Biochemist: The target is a DUF952 domain-containing protein from Sphingomonas. The site mixes helices with strands, and small hydrophobic side chains with histidines and charges. How does a helical minibinder cover the greasy parts while satisfying the polar groups among them?

The target sequence: MTIYRILTADDHAALHRDGSFAGSPLDRKDGYIHMSTEDQVAGTLAAHFKGVEGLMLLTIDEARVATDVKWEASRGGALFPHLYRALTLEDVVAERAITIGGDGSHLF

The starting binder: SELEREFDEKLREVEELAEEAGEIDPDLAKFVRNVRKQLARFFRSSPELARQYAEVILLVVERERRKVTEPRVAEILDKLRRVLLEIIERLRRQ

The two are predicted to dock like this:
């Protein structure tokens, strides 16, 4: 199952500057980096990023992160992958820009 | 292969930019060096991943360039933008 992380443009630039990403304010509050499966990406975009431009979609190396990921239930019962360490550039195996279509929906 | 040799030449150009940036701004140098590292990693997986990454980083470079007034930093970003465009064009012809 493929794991993804959505980053804002600023967080993405910081990841590349620093080589690591310690988390958004929400990640730090909860104590882990929130990630998504493929089926969860659209819901995350709709819930947290509506209308936001400059988003980047990172494909995460599942094998590399496996020992630090816990699959935990969120509201609604679905399991989400939570990373219990900083994300590093080495964890990333692909990157794509998330664009906004003519109707305002995210395209990825 | 010829594609690999051409790509390696572009990676050397990016490394030279990182060295040049190191004389100006350590954070800029680290950014450029990390871009070079990721380009190399993605290319080892496939040229298409490297092309996609280069397009993503081009967006970042263009955004950051618009914020910059220091001429030496601007020059580094302009050179990086040019190298990224060359990589994108070369890998698109695959």
């Amino acid at each position: 199952m493929t794991i993804y992380r959505i980053l804002t443009a600023d967080d993405h630039a910081a990841l590349h500057r620093d080589g690591s990403f310690a988390g958004s304010p929400l990640d730090r509050k909860d104590g882990y980096i929130h990630m998504s499966t493929e089926d969860q990406v659209a819901g995350t975009l709709a819930a947290h990023f509506k209308g936001v431009e400059g988003l980047m979609l990172l494909t995460i190396d599942e094998a590399r992160v496996a020992t630090d990921v816990k699959w935990e239930a969120s509201r609604g019962g679905a399991l989400f992958p939570h990373l219990y360490r900083a994300l590093t550039l080495e964890d990333v195996v692909a990157e794509r820009a998330i664009t906004i279509g003519g109707d305002g929906s995210h395209l990825f | 292969s010829e594609l690999e040799r051409e790509f390696d030449e572009k990676l050397r150009e990016v490394e030279e930019l990182a060295e040049e940036a190191g004389e100006i701004d350590p954070d800029l140098a680290k950014f450029v060096r990390n871009v070079r590292k990721q380009l190399a990693r993605f290319f080892r997986s496939s040229p298409e991943l490297a092309r996609q990454y280069a397009e993503v980083i081009l967006l970042v470079v263009e955004r950051e360039r618009r914020k910059v007034t220091e001429p030496r930093v601007a020059e580094i970003l302009d050179k990086l933008r040019r190298v990224l465009l060359e990589i994108i064009e070369r890998l698109r012809r695959q």

Structural biologist: It presents its second and third helices to that surface. Every structure and every change in binding we discuss is a prediction rather than a measurement.

Biochemist: Each swap is made in the binder's working design, the best so far, and compared with it. What does K30Y do in helix 2?

Structural biologist: It underperforms badly in silico. K30 only grazes the target's H16, R17 and D18, yet with tyrosine there is no reliable model of the complex. A rigid ring may fit this edge less well than a flexible lysine, but such faint contacts leave the cause unclear.

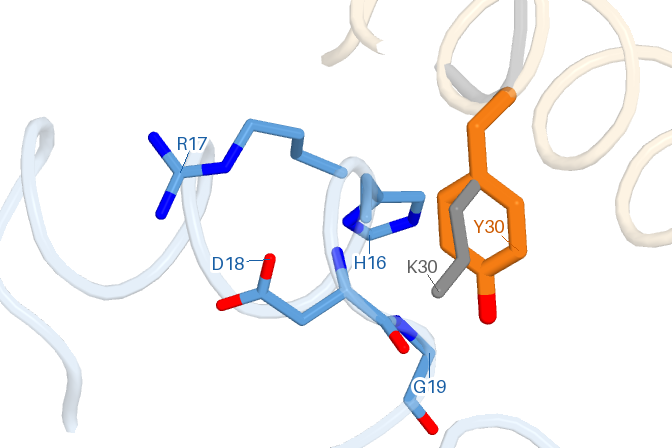
K30Y laid onto the earlier pose near target H16, R17, D18 and G19, with the old side chain gray, the new one orange and target residues blue. These views use one predicted model apiece and draw its polar contacts as dashes; some don't hold up in repeat predictions, and the text doesn't count them.

Biochemist: And V56L, in helix 3?

Structural biologist: Predicted binding is much weaker. The binder's V56 rests against the target's M56, E95 and R96, and the leucine variant finds no convincing placement. Both side chains are hydrophobic, so the extra reach may be more than this spot allows.

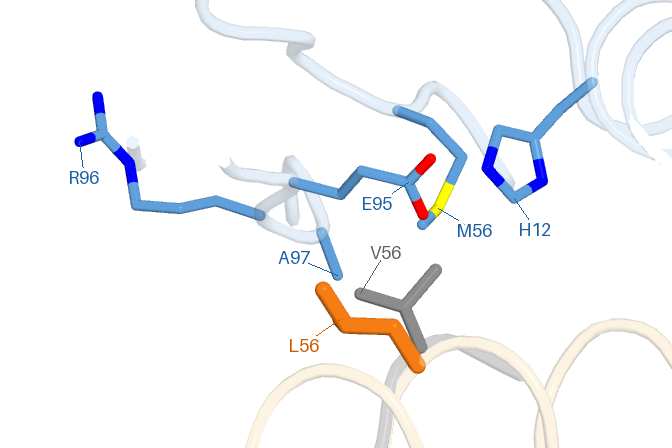
V56L with target H12, M56, E95, R96 and A97.

Biochemist: What about Q38F, in helix 2?

Structural biologist: That underperforms by a wide margin in silico. Q38 lies against the target's L89 and hydrogen-bonds to its backbone. Phenylalanine cannot make that bond and adds bulk, either of which could explain why the binding mode becomes uncertain.

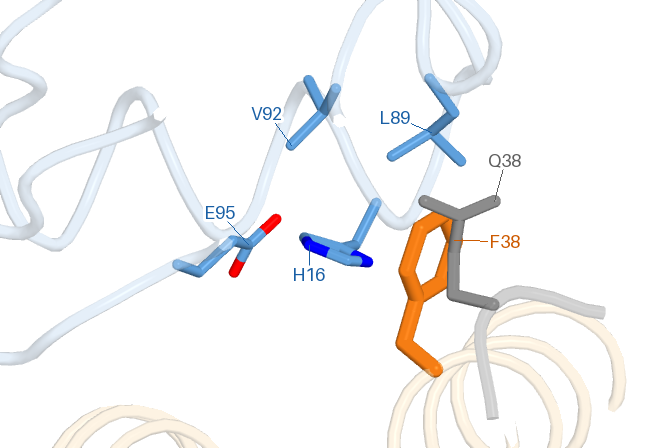
Q38F with target H16, L89, V92 and E95.

Biochemist: How does Y53L fare in helix 3?

Structural biologist: Far weaker binding is predicted. Y53 hydrogen-bonds to the target's H16 and nestles against both H16 and E95. With leucine, no dependable complex emerges. The hydroxyl and the ring disappear together, so we cannot tell which matters more.

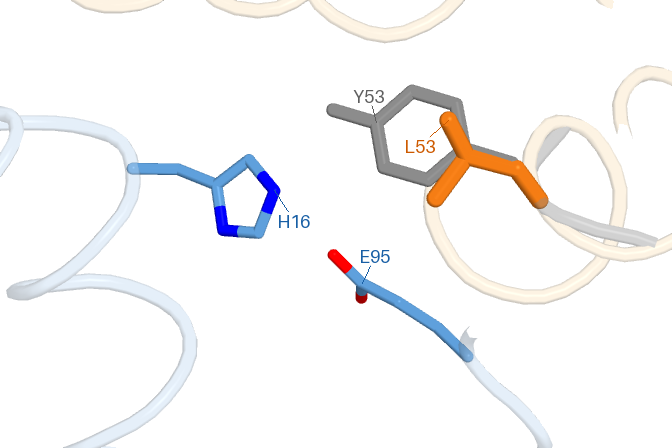
Y53L laid onto the earlier pose, with target H16 and E95.

Biochemist: What happens with F42Y, in helix 2?

Structural biologist: It greatly outperforms the starting binder in silico and becomes the working design. F42 lies over the target's V92, V93 and A94. Tyrosine keeps the packing on V93 and A94 while adding hydrogen bonds to the V92 backbone and to E95. The likely advantage is that a ring of nearly the same size now also satisfies polar groups beside the hydrophobic patch.

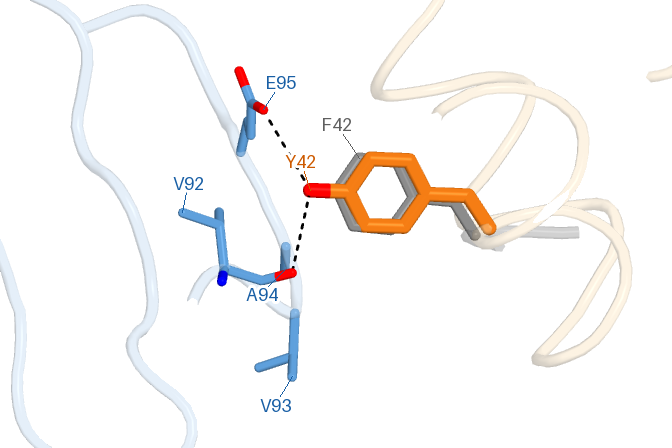
F42Y with target V92, V93, A94 and E95.

Biochemist: And Y42W at that same position?

Structural biologist: Predicted binding drops sharply, so tyrosine stays. In place of Y42's packing and hydrogen bonds along target residues V92 to E95, we get a complex too uncertain to interpret. Tryptophan can donate a hydrogen bond, but from a different position on a larger ring system, which probably suits this strand poorly.

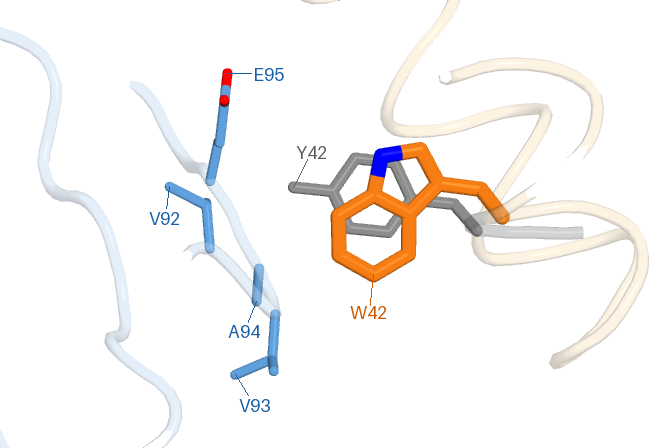
Y42W with target V92, V93, A94 and E95.

Biochemist: What does V56K do in helix 3?

Structural biologist: This variant heavily underperforms in silico. Lysine might conceivably pair with the target's E95, but valine's other neighbours are the target's hydrophobic M56 and positive R96, and no credible arrangement appears. Together with the leucine result, this suggests a preference for a compact side chain.

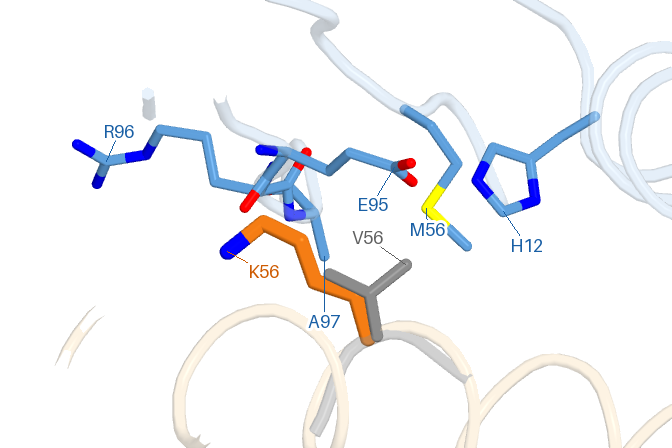
V56K laid onto the earlier pose, with target H12, M56, E95, R96 and A97.

Biochemist: How about R41V, in helix 2?

Structural biologist: Predicted binding is weaker. R41 hydrogen-bonds to the target backbone at L89 and V92, whereas valine is short, has no side-chain donor and makes no lasting contact. The binder's Y42 gains packing on target E95, and its V56 on target H12, but apparently that does not compensate.

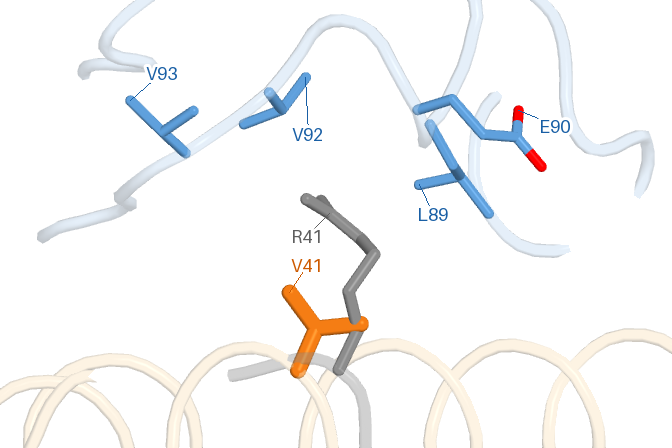
R41V with target L89, E90, V92 and V93.

Biochemist: And K37N, a turn earlier on that helix?

Structural biologist: In silico, it underperforms severely. K37 forms a salt bridge with the target's E90, while the shorter, neutral asparagine holds on to nothing. New packing of binder Y42 on target E95 and binder V60 on target A13 does not rescue it. I infer that both charge and reach count here.

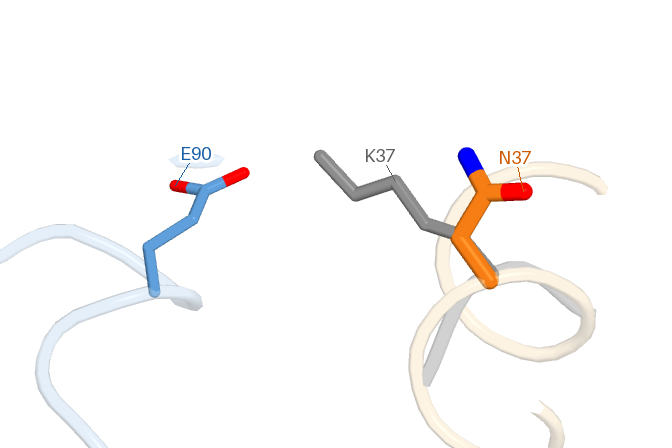
K37N with target E90.

Biochemist: What comes of E64Q, in helix 3?

Structural biologist: Binding is predicted to be far weaker. E64 sits near the target's D10, another negative charge, so neutralizing it might seem helpful. Instead, the glutamine variant has no trustworthy placement on the target. The contacts do not account for this.

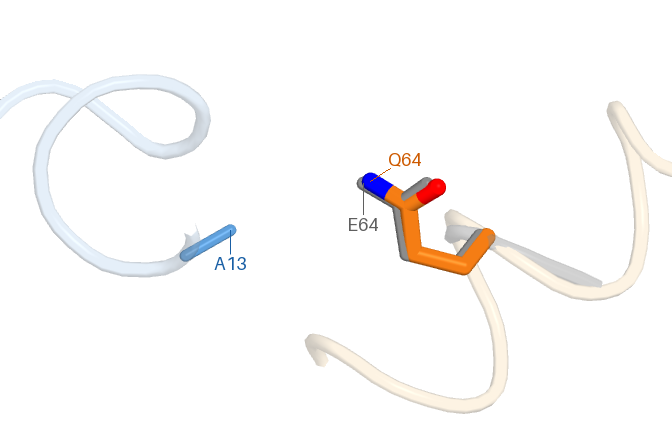
E64Q laid onto the earlier pose, with target A13.

Biochemist: And Q52K, also in helix 3?

Structural biologist: It underperforms the working design by a long way in silico. Q52 just brushes the target's E95, and lysine forms neither a salt bridge there nor any other persistent contact. Placing an opposite charge nearby does not ensure a pairing, though so small a contact change cannot explain so large a loss.

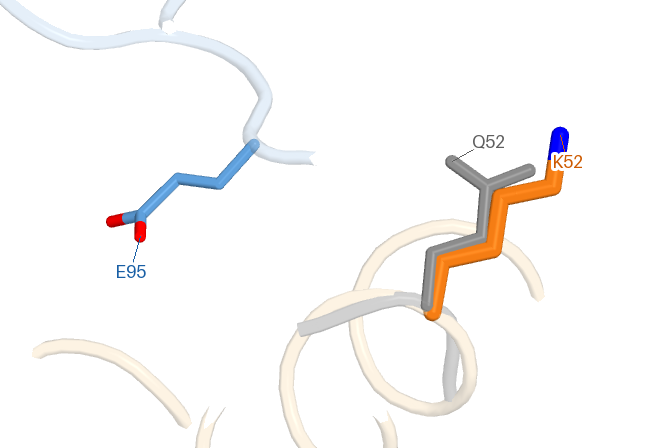
Q52K with target E95.

Biochemist: What is the result of V60T, in the same helix?

Structural biologist: Predicted binding is stronger, and T60 joins Y42 in the working design. V60 makes only glancing contact with the target's H12, A13 and M56. Threonine packs against H12 and A13 and hydrogen-bonds to H12, while the binder's F31 and E64 also settle against A13. Trading a methyl for a hydroxyl keeps valine's branched shape, and plausibly gives the histidine a partner without crowding it.

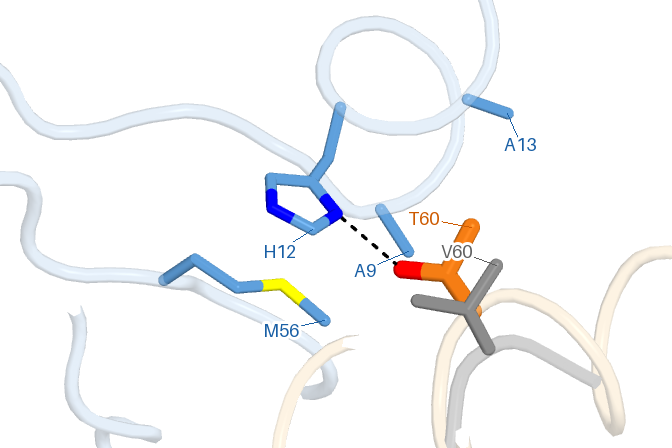
V60T with target A9, H12, A13 and M56.

Biochemist: How does E64Y do, a turn further along?

Structural biologist: It underperforms in silico. E64, still near the target's D10, now touches A13, but tyrosine keeps no stable contact. Elsewhere, binder R41 gains a hydrogen bond to the target's E90 backbone, binder L59 meets target M56, and binder R63 forms a salt bridge with D10. Against that, the binder's T60 loses its bond to H12, its F31 leaves A13, and its V56 leaves E95. That rearrangement may be costly, although it does not tell us why glutamate also does better than glutamine.

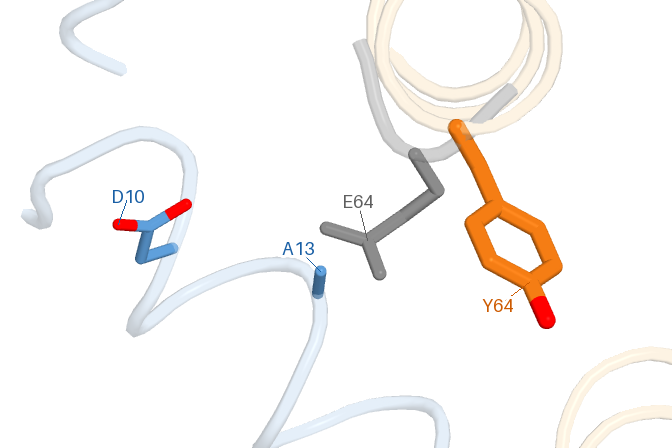
E64Y with target D10 and A13.

Biochemist: What about its neighbour, with R63G?

Structural biologist: Predicted binding is essentially unchanged, and the working design keeps arginine. By this stage R63 merely leans on the target's A9, without the hydrogen bond to A9 or the salt bridge to D10 it has in the starting binder. Glycine gives up that packing, which seems to contribute little.

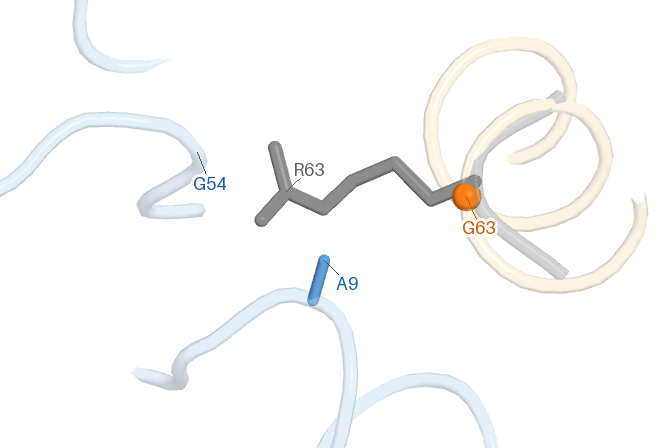
R63G with target A9 and G54.

Biochemist: And R41Q, in helix 2?

Structural biologist: Weaker binding is predicted. Arginine's hydrogen bonds to the target backbone at L89 and V92 give way to a light touch on V92, and the binder's Q38 loses its own bond to the L89 backbone. Glutamine can donate hydrogen bonds, so this result and the valine one suggest that the position needs arginine's length or charged tip.

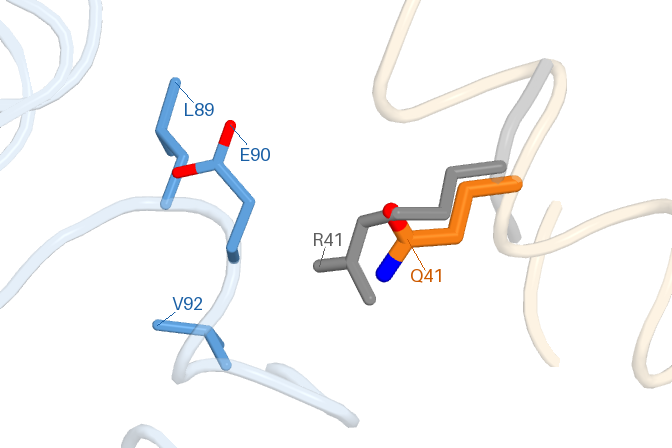
R41Q with target L89, E90 and V92.

Biochemist: What does F31N do, earlier in that helix?

Structural biologist: The variant markedly underperforms in silico, a large loss. F31 spreads across the target's A13, H16 and R17, and with asparagine the complex cannot be modelled with confidence. A small amide presumably cannot replace a broad ring against an alanine, a histidine and an arginine.

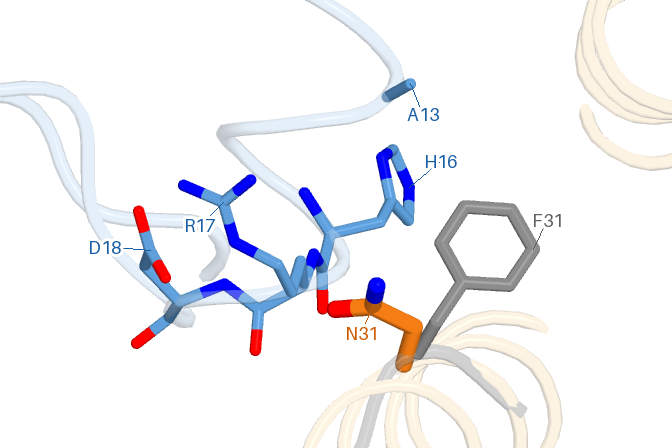
F31N laid onto the earlier pose, with target A13, H16, R17 and D18.

Biochemist: Which design comes out best overall?

Structural biologist: The one carrying F42Y+V60T. Its predicted binding is far stronger than the starting binder's, and its interface is modelled with confidence.

Its sequence: SELEREFDEKLREVEELAEEAGEIDPDLAKFVRNVRKQLARYFRSSPELARQYAEVILLTVERERRKVTEPRVAEILDKLRRVLLEIIERLRRQ

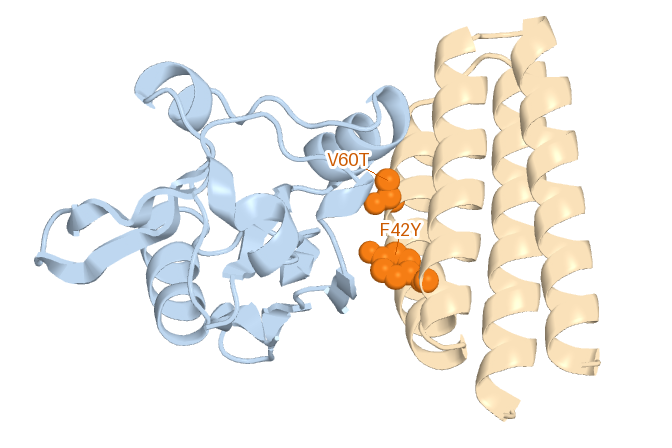
The whole final complex, with the target pale blue, the binder pale orange and the side chains changed by F42Y+V60T as orange spheres.

Biochemist: So what does this target want from a binder?

Structural biologist: The predictions favor packing combined with well-placed hydrogen bonds. Along the target's helix, that means an aromatic ring at binder position 31, a tyrosine at 53 to engage H16, and a small hydroxyl-bearing threonine at 60 for H12. Along the target's strand, they favor a compact valine at binder position 56 and tyrosine at 42. That tyrosine packs on V93, A94 and E95 and bonds to E95, though its bond to the V92 backbone is absent from the final model.

Between these patches, they favor the binder's Q38 and R41 as donors to the target backbone, and its K37 as a positive partner for target E90. Binder position 63 appears tolerant, while K30, Q52 and E64 are best kept despite their unimpressive contacts. The changes to avoid are extra bulk at binder positions 42 and 56, shorter side chains at 37 and 41, loss of the rings at 31 and 53, and a nonpolar ring in place of the donor at 38.